# Sequence changes in a minibinder against an ASCH domain-containing protein

The target is an ASCH domain-containing protein from Negativicutes.

Target sequence: MKAITILEPWASLIACGAKQIETRNWSTKYRGRIAIHAGKETKRAFYSLPIITALGVSCVSEHWLNIRLGSVIAITNLVDCLQVRGTSSLKICNEQRVAAILENNMRVMGNELEFGDYTHGRYAWILANVRRIEPVPAKGRQRLWEWEAPSGDHC

Starting binder sequence: NKGLSKEEREKQKMSEKYGELVLLLYKVLVALRKFLSKQLENDPEAEREYDELLKMGRELAKNGPTEEDVDEYQDKLNEFFKKYLPR

The predicted pose of the binder on its target:
Amino acid sequence: MKAITILEPWASLIACGAKQIETRNWSTKYRGRIAIHAGKETKRAFYSLPIITALGVSCVSEHWLNIRLGSVIAITNLVDCLQVRGTSSLKICNEQRVAAILENNMRVMGNELEFGDYTHGRYAWILANVRRIEPVPAKGRQRLWEWEAPSGDHC
Amino acid sequence: NKGLSKEEREKQKMSEKYGELVLLLYKVLVALRKFLSKQLENDPEAEREYDELLKMGRELAKNGPTEEDVDEYQDKLNEFFKKYLPR
């Protein structure tokens, strides 16, 4: 199964469903199942209110909080990979809002903008149908890499 | 420091990372107070447990937690959530 290494808290935000788009400076033609690997390295975490709130909602709705560095923590589907055109200010319901515009004119707004880097020319990896798994320790690699899932189907 | 072996330096680096994770978990617990306010007002045991978990988080974040310390803190948080958050 293909896997991608993502630093915390972004990997856990995907695992709980609060983050559905991963941003990268590279693209892929791969589509299908992808394992979310929480990397051992952390960025000095930016603990903004949207991040804290999203994790808090997971605690309330699922009674679950389980961060494991260096582990595969979720399986999802990579459904699209779209180039970021840039950001713009849009009028939505008589309010001005910031949106990132993708190459298919999809708009990305709200917390997703805070959960990624939507600089022009980067790529938005659209994820769907996330499912948390019992964390499986694994050494991460750069870019897309092959992860051998343990016995017992995770799909 | 310069007197540490490679293994000791890696342990210290991992302890700093686990400290950052504890701080994240602690901040989540703080943010949940508004969802727990009625429960905490009406149940002194819930309030005591909440306050103990806040203290534990602060102490662990300062004192270089191990992976086991983080796992234990998460387990205690999840037990608390199952007990006092509505389903």
């Amino acid at each position: 199964m293909k896997a991608i290494t993502i630093l915390e808290p972004w990997a856990s935000l995907i695992a709980c469903g609060a983050k559905q788009i991963e941003t990268r400076n590279w693209s892929t033609k791969y589509r299908g199942r992808i394992a979310i690997h929480a990397g051992k390295e952390t960025k000095r975490a930016f603990y903004s209110l949207p991040i804290i709130t999203a994790l808090g909602v997971s605690c309330v709705s699922e009674h679950w909080l389980n961060i494991r560095l260096g582990s595969v923590i979720a399986i999802t589907n990579l459904v699209d990979c779209l180039q970021v055109r840039g950001t713009s200010s849009l009028k939505i319901c008589n309010e001005q809002r910031v949106a990132a515009i993708l190459e298919n004119n999809m708009r990305v707004m709200g917390n997703e903008l805070e959960f990624g880097d939507y600089t022009h020319g980067r790529y938005a990896w659209i994820l769907a149908n996330v499912r948390r798994i019992e964390p499986v320790p694994a050494k991460g690699r750069q870019r897309l890499w092959e992860w051998e899932a343990p016995s017992g189907d995770h799909c | 420091n310069k007197g540490l072996s490679k293994e000791e330096r890696e342990k210290q680096k991992m302890s700093e990372k686990y400290g950052e994770l504890v701080l994240l978990l602690y901040k989540v617990l703080v943010a949940l107070r508004k969802f727990l306010s009625k429960q905490l007002e009406n149940d002194p045991e819930a309030e005591r447990e909440y306050d103990e978990l806040l203290k534990m988080g602060r102490e662990l974040a300062k004192n270089g937690p191990t992976e086991e310390d983080v796992d234990e803190y998460q387990d205690k948080l999840n037990e608390f959530f199952k007990k006092y958050l509505p389903r």

All structures, and the effects of all sequence changes, are computed predictions rather than measurements.

## Round 1

Leu21Ala + Lys27Ser + Leu85Met changes the starting binder in helix 1 and its tail. Leu21 lies against target Ile67 and Leu69, Lys27 against target Tyr47 and Ile52, and Leu85 against target Val60. The variant shows much poorer predicted binding and is dropped. No reliable placement emerges, possibly because alanine and serine leave hydrophobic target surface uncovered.

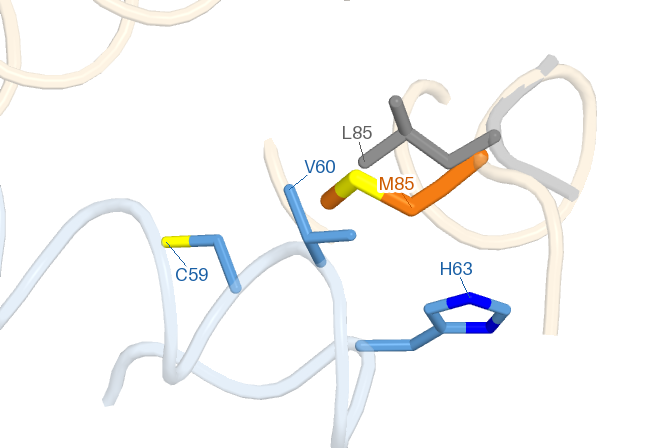
Leu85Met, overlaid on the earlier pose near target Cys59, Val60 and His63, with the old side chain gray, the new one orange and target residues blue. Only one of the repeated predictions is pictured each time, with dashes for its possible hydrogen bonds; the description keeps to bonds found in a majority of the models.

## Round 2

Leu32Gln + Leu85Phe + Arg87Asn replaces a helix 1 leucine resting on target Gly56 and tail residues that meet target Val60 and graze His63. The interface is predicted to become weaker, so the starting sequence remains the working design. The pose is uncertain, but polar glutamine may suit the glycine surface less well than leucine.

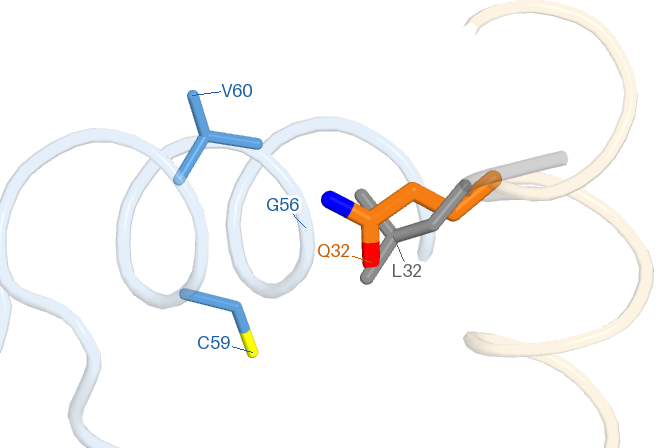
Leu32Gln, overlaid on the earlier pose near target Gly56, Cys59 and Val60.

## Round 3

In Leu24Phe + Asp71Glu + Gln74Ile, the original Leu24 of helix 1 covers target Tyr47 and Leu55. In helix 3, Asp71 forms a salt bridge with target Arg68, and Gln74 hydrogen-bonds to the backbone of target Asn66 and Ile67. The variant is the weaker predicted binder and is not kept.

It docks differently: Phe24 meets target Ile52, Leu55 and Val60, Glu71 brushes target Leu49, and Ile74 meets target Ser48, Leu49 and Ile52. Isoleucine cannot make glutamine's hydrogen bonds, which may help unseat helix 3.

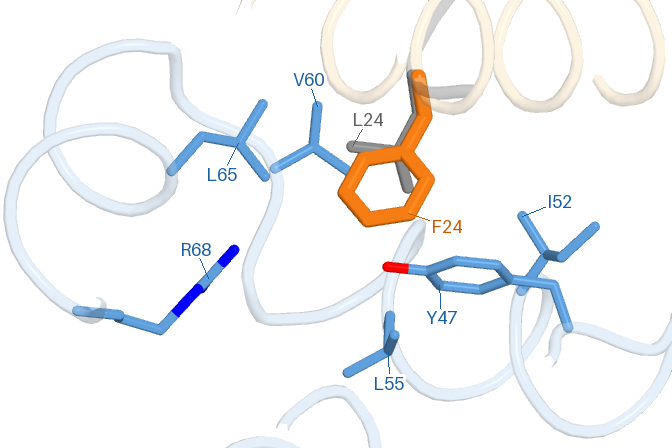
Leu24Phe near target Tyr47, Ile52, Leu55 and Val60, with the old binder overlaid on the new pose.

## Round 4

Glu20Ile + Leu85Arg alters a helix 1 residue whose backbone hydrogen-bonds to target Tyr47, and the tail contact with target Val60. The modelled complex is much weaker, and the pair is discarded. No dependable pose is found. Removing an acid near target Lys43 and Arg44, or placing a charge beside valine, could be responsible.

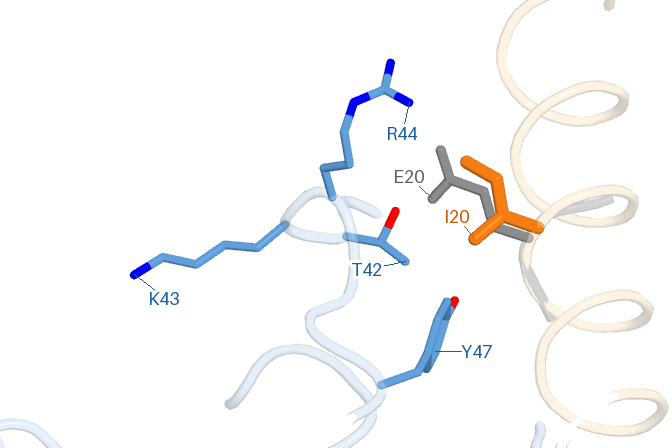
Glu20Ile, overlaid on the earlier pose near target Thr42, Lys43, Arg44 and Tyr47.

## Round 5

Val28Ile + Leu32Tyr enlarges helix 1 residues facing a target helix, Val28 at target Ile52 and Leu55, and Leu32 at target Gly56. The variant shows much poorer predicted binding and is set aside. Its placement is unresolved, although a rigid ring may be hard to fit so near the target backbone.

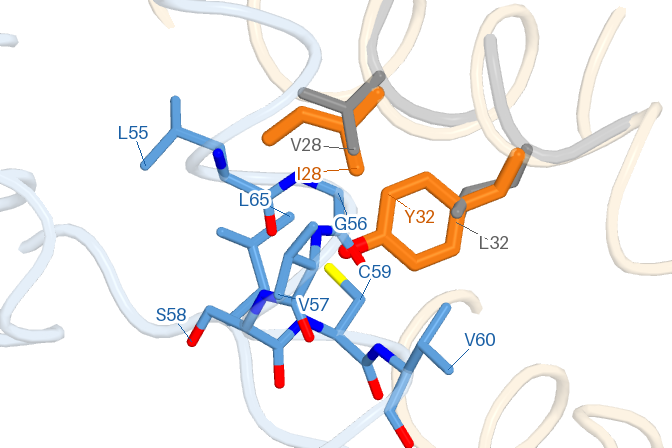
Val28Ile + Leu32Tyr, overlaid on the earlier pose near target Leu55, Gly56 and Val60.

## Round 6

Leu24Val + Phe81Leu shrinks the helix 1 contact with target Tyr47 and Leu55 and the helix 3 contact with target Cys59. The interface is expected to weaken, and the working design stands. Leu81 still reaches target Cys59, and binder Val28 gains target Leu65, but Val24 retains only target Tyr47. Valine appears too short to span to Leu55.

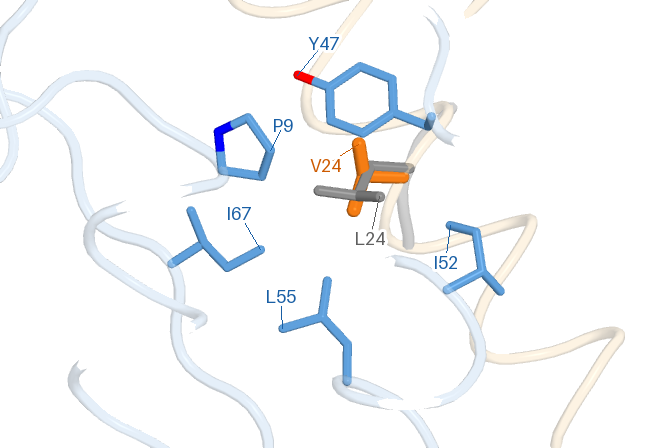
Leu24Val beside target Tyr47, Ile52 and Leu55.

## Round 7

Lys27Tyr + Val28Thr + Leu32Ser changes the stretch of helix 1 covering target Tyr47, Ile52, Leu55 and Gly56. The variant is predicted to be by far the weaker binder and is dropped. It has no well-defined pose, plausibly because threonine and serine bring hydroxyl groups to a nonpolar patch.

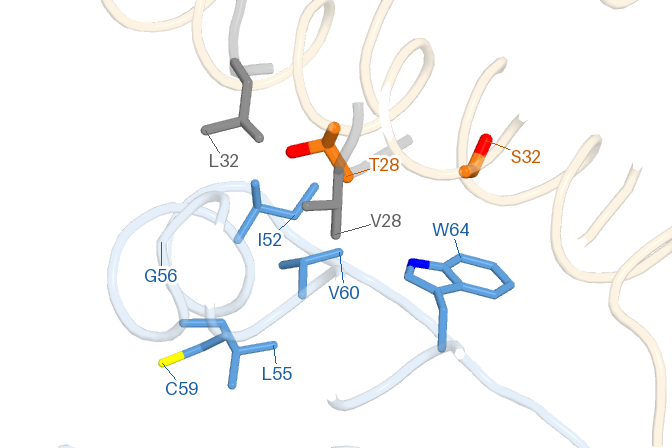
Val28Thr + Leu32Ser beside target Ile52, Leu55 and Gly56.

## Round 8

Glu20Phe + Leu24Lys replaces helix 1 residues that both contact target Tyr47, with Leu24 also touching target Leu55. The predicted complex is much weaker, and neither replacement is kept. No trustworthy arrangement results. Burying lysine's charge among hydrophobic residues is likely costly, as may be losing the acid.

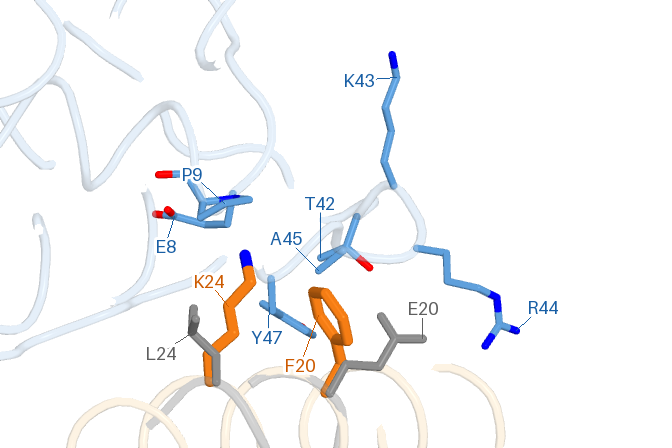
Glu20Phe + Leu24Lys, overlaid on the earlier pose near target Lys43, Arg44 and Tyr47.

## Round 9

Lys17Glu + Leu32Met acts on helix 1, where Lys17 hydrogen-bonds to the backbone of target Lys40 and Leu32 rests on target Gly56. The variant shows better predicted binding and becomes the working design.

Glu17 lies against target Glu41, hydrogen-bonds to the backbone and side chain of target Thr42, and forms a salt bridge with target Arg44. Binder Lys13 now pairs with target Glu41, and binder Leu21 reaches target Thr42. Met32 keeps the glycine contact. The new polar network probably contributes, although neither replacement is tested alone.

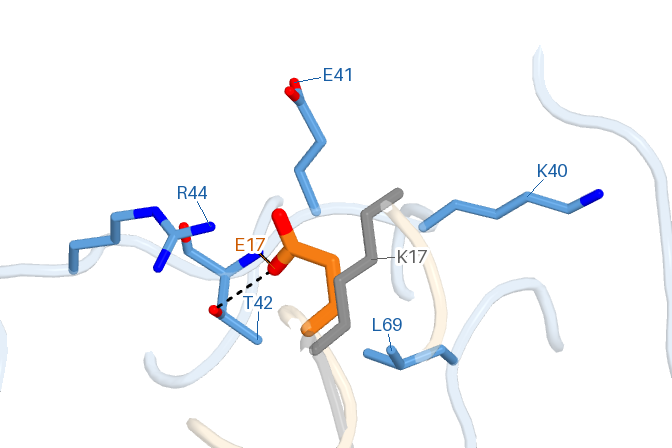
Lys17Glu beside target Lys40, Glu41, Thr42 and Arg44.

## Round 10

Lys13Phe + Glu17Gln removes the helix 1 charges that pair with target Glu41 and Arg44, respectively. The interface is predicted to become stronger, and both replacements are carried forward.

Phe13 lies across target Lys40 and Glu41, while Gln17 preserves the hydrogen bonds to target Thr42. Packing against target Phe46 and Arg68 loosens elsewhere. The lost salt bridges seem dispensable, perhaps because exposed ion pairs yield less than a ring covering the aliphatic stems of charged side chains.

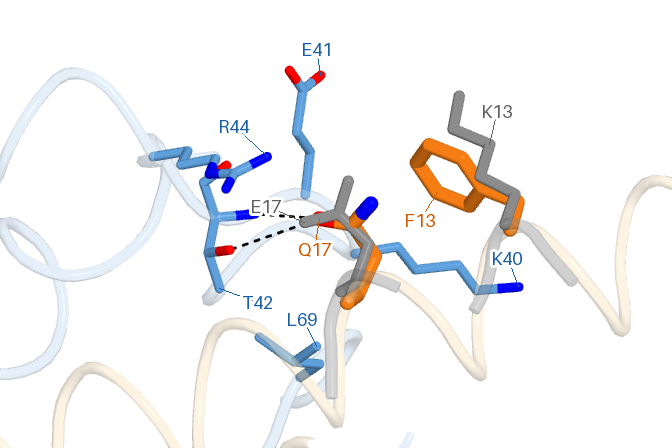
Lys13Phe + Glu17Gln beside target Lys40, Glu41, Thr42 and Arg44.

## Round 11

In Lys27Leu + Val28Ile + Gly64Asp, Lys27 of helix 1 touches target Ile52, Val28 touches target Ile52 and Leu55, and Gly64 sits in a binder loop without lasting target contact. The variant is the stronger predicted binder and becomes the working design.

Leu27 covers target Tyr47 as well as Ile52, Ile28 keeps valine's partners, and Asp64 stays clear. Binder Glu20 gains target Thr42 and Lys43, while binder Leu85 leaves target Cys59. Fuller hydrophobic coverage may explain the gain. Since Ile28 is accommodated here, Leu32Tyr becomes the likelier problem in round 5.

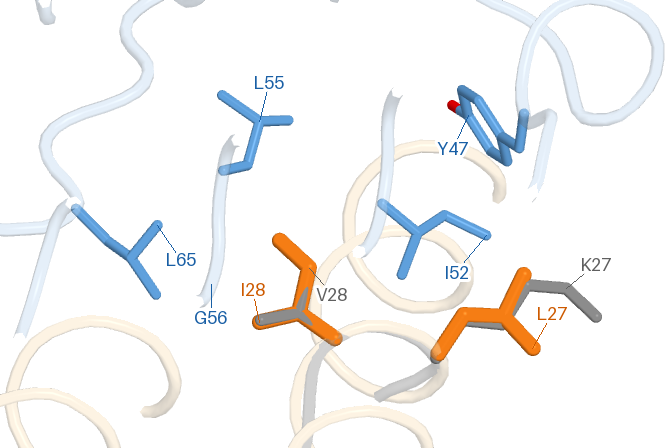
Lys27Leu + Val28Ile beside target Tyr47, Ile52 and Leu55.

## Round 12

Phe13Tyr + Phe35Tyr adds hydroxyl groups to helix 1 rings, the first on target Lys40 and Glu41 and the second on target Val57. The predicted complex is about as tight as before, and the phenylalanines stay. Tyr35 keeps its contact, but Tyr13 only skims its partners and binder Gln17 leaves target Glu41. New contacts, from binder Glu10 to target Lys40 and binder Leu25 to target Leu65, may compensate.

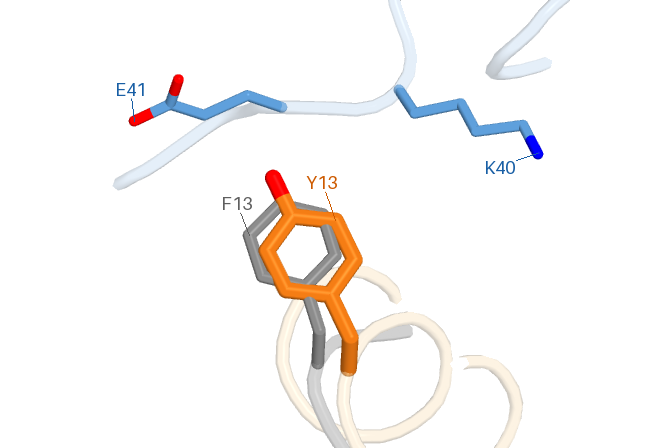
Phe13Tyr beside target Lys40 and Glu41.

## Round 13

Glu20Gln + Met32Pro again changes helix 1. Glu20 now lies along target Thr42, Lys43 and Arg44, with a salt bridge and hydrogen bond to Arg44, while Met32 covers target Gly56. The variant shows much poorer predicted binding and is discarded.

Gln20 retains only target Thr42, Pro32 makes no stable contact, and binder Phe35 loses target Val57. Contacts gained at target Ser61 and Leu65 do not compensate. Both the lost charge and proline's tendency to disrupt helices are plausible causes.

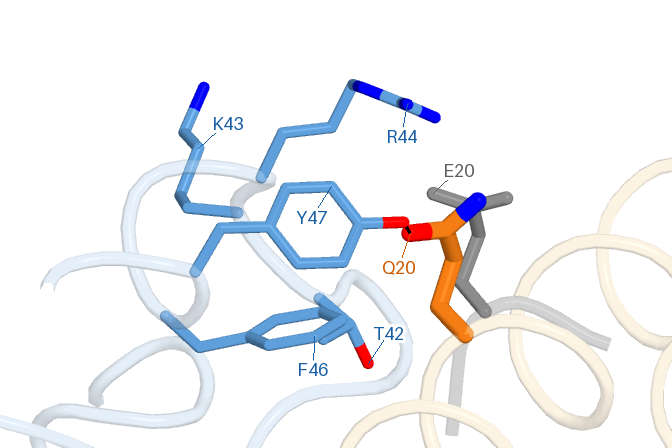
Glu20Gln beside target Thr42, Lys43, Arg44 and Tyr47.

## Round 14

Tyr18Trp + Gln74Val + Arg87Trp replaces a helix 1 contact with target Leu69, the helix 3 glutamine bonded to target Asn66 and Ile67, and a tail residue grazing target Val60. The interface is expected to become much weaker, so the working design is retained. The pose is undetermined. Like isoleucine in round 3, valine cannot supply those hydrogen bonds, though the bulky tryptophans may also interfere.

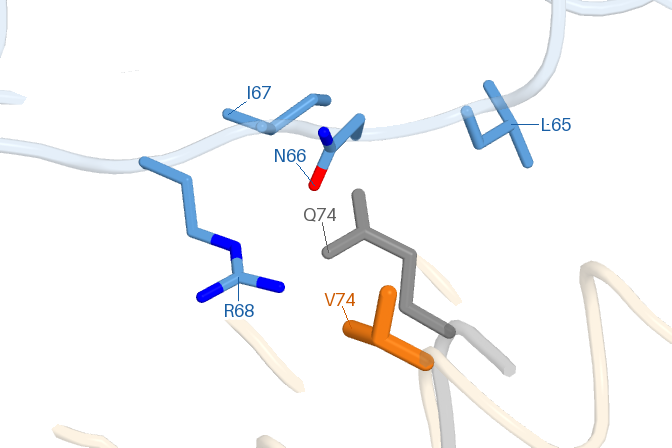
Gln74Val, overlaid on the earlier pose near target Leu65, Asn66 and Ile67.

## Round 15

Leu21Tyr + Leu23Val alters helix 1, where Leu21 meets target Ile67 and Leu69, and Leu23 meets target Arg44. The variant is the weaker predicted binder and is not adopted.

Tyr21 additionally reaches target Glu8 and Thr42, Val23 adds target Tyr47, and helix 1 gains target Trp64. However, binder Gln74 and Asn78 lose hydrogen bonds to the backbone of target Asn66 and Leu65. The larger ring may shift the binder at the expense of helix 3.

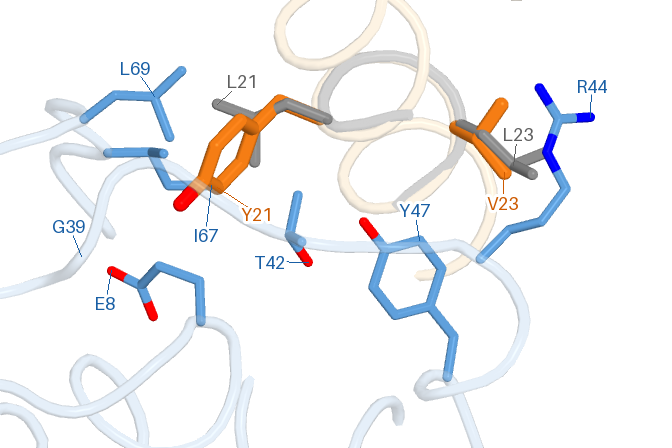
Leu21Tyr + Leu23Val beside target Thr42, Arg44, Tyr47, Ile67 and Leu69.

## Round 16

Gln17Phe + Asp71Val + Phe81Glu replaces the helix 1 hydrogen-bond partner of target Thr42, the helix 3 acid paired with target Arg68, and a helix 3 ring lightly touching target Cys59 and Leu65. The modelled complex is much weaker, and the variant is dropped. No credible pose remains, perhaps because polar anchors are removed while a charge enters nonpolar surroundings.

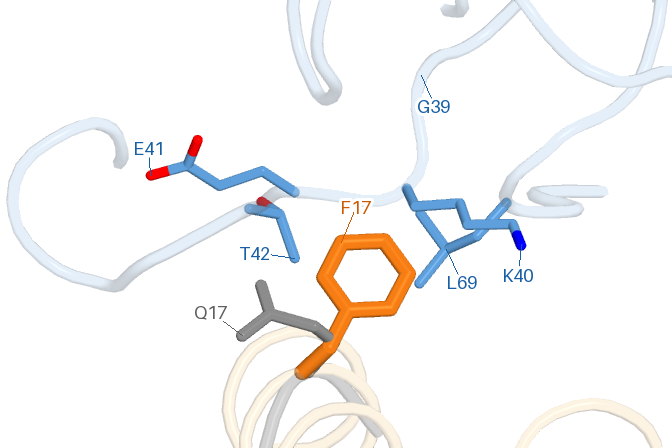
Gln17Phe, overlaid on the earlier pose near target Lys40, Glu41 and Thr42.

## Round 17

Met32Arg + Asp71Asn changes the helix 1 contact with target Gly56 and the helix 3 salt bridge to target Arg68. The variant shows much poorer predicted binding and is set aside.

Arg32 hydrogen-bonds to the backbone of target Leu55 and Gly56 and touches Cys59. Asn71 hydrogen-bonds to target Arg68, while binder Gln74 loses its bond to target Asn66. These contacts alone do not explain so large a decline, although partly burying arginine and losing the ion pair could contribute.

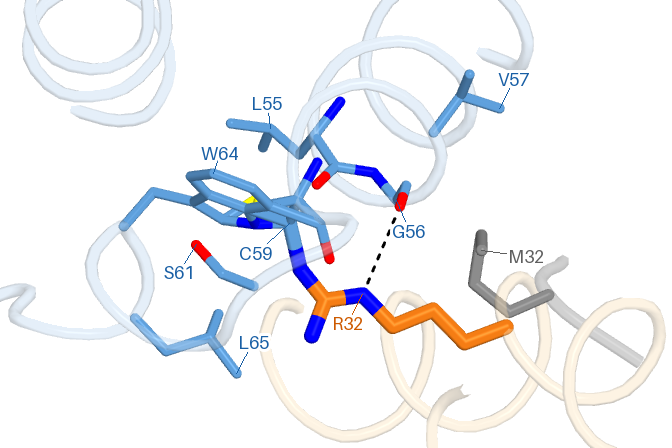
Met32Arg beside target Leu55, Gly56 and Cys59.

## Round 18

Leu24Ile + Leu77Gln replaces the helix 1 leucine on target Tyr47 and Leu55 and a helix 3 leucine on target Leu65. The interface is predicted to become much weaker, and the working design is unchanged.

Ile24 holds only target Tyr47, as valine did, and Gln77 has no lasting contact. Helix 1 also loses packing against target Glu41, Thr42 and Leu69. Branching close to the backbone may keep residue 24 from reaching Leu55, while glutamine is a poor partner for Leu65.

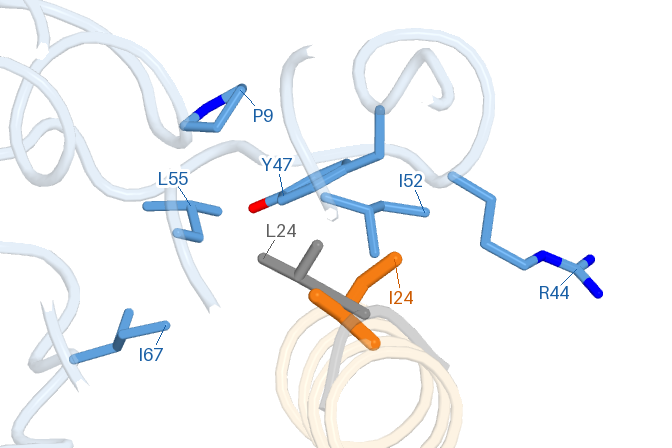
Leu24Ile beside target Tyr47, Ile52 and Leu55.

## Final design

The best design is that of round 11, which carries Lys13Phe + Lys17Gln + Lys27Leu + Val28Ile + Leu32Met + Gly64Asp relative to the start. Its interface is confidently modelled, and its predicted binding is far better than the starting binder's.

Final binder sequence: NKGLSKEEREKQFMSEQYGELVLLLYLILVAMRKFLSKQLENDPEAEREYDELLKMGRELAKNDPTEEDVDEYQDKLNEFFKKYLPR

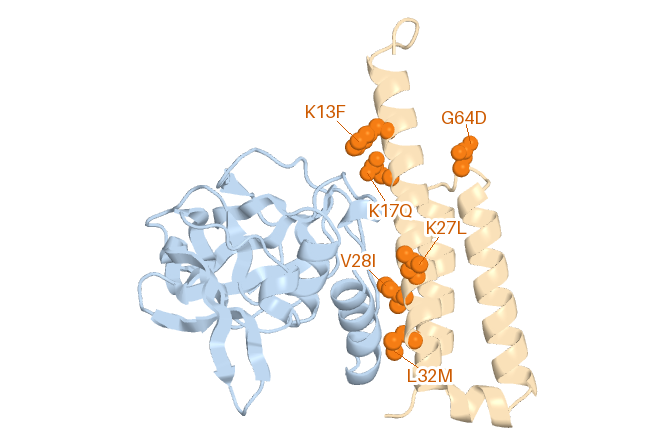
The final complex, with the target pale blue, the binder pale orange and side chains differing from the start as orange spheres.

## What the predictions favor

Every round combines replacements, so preferences at single positions are inferences. The predictions favor an aliphatic face on binder helix 1: Leu21 against target Ile67 and Leu69, Leu24, Leu27 and Ile28 over the target patch of Tyr47, Ile52 and Leu55, and methionine or leucine at 32 on target Gly56. Nearby, Phe35 covers target Val57.

At the target's Lys40 to Arg44 segment, they favor an aromatic ring at binder position 13, a hydrogen-bonding glutamine or glutamate at 17, and glutamate at 20 for target Arg44. In binder helix 3, they favor Asp71 opposite target Arg68, Gln74 and Asn78 bonding to the target backbone from Leu65 to Ile67, and Leu77 on target Leu65.

The changes to avoid are nonpolar residues at binder positions 17, 20 and 74, loss of the acid at 20 or 71, and shorter or bulkier residues at 21 and 24. Isoleucine or lysine at 24, and polar, charged, aromatic or proline residues at 32, likewise appear only in variants with poorer predicted binding.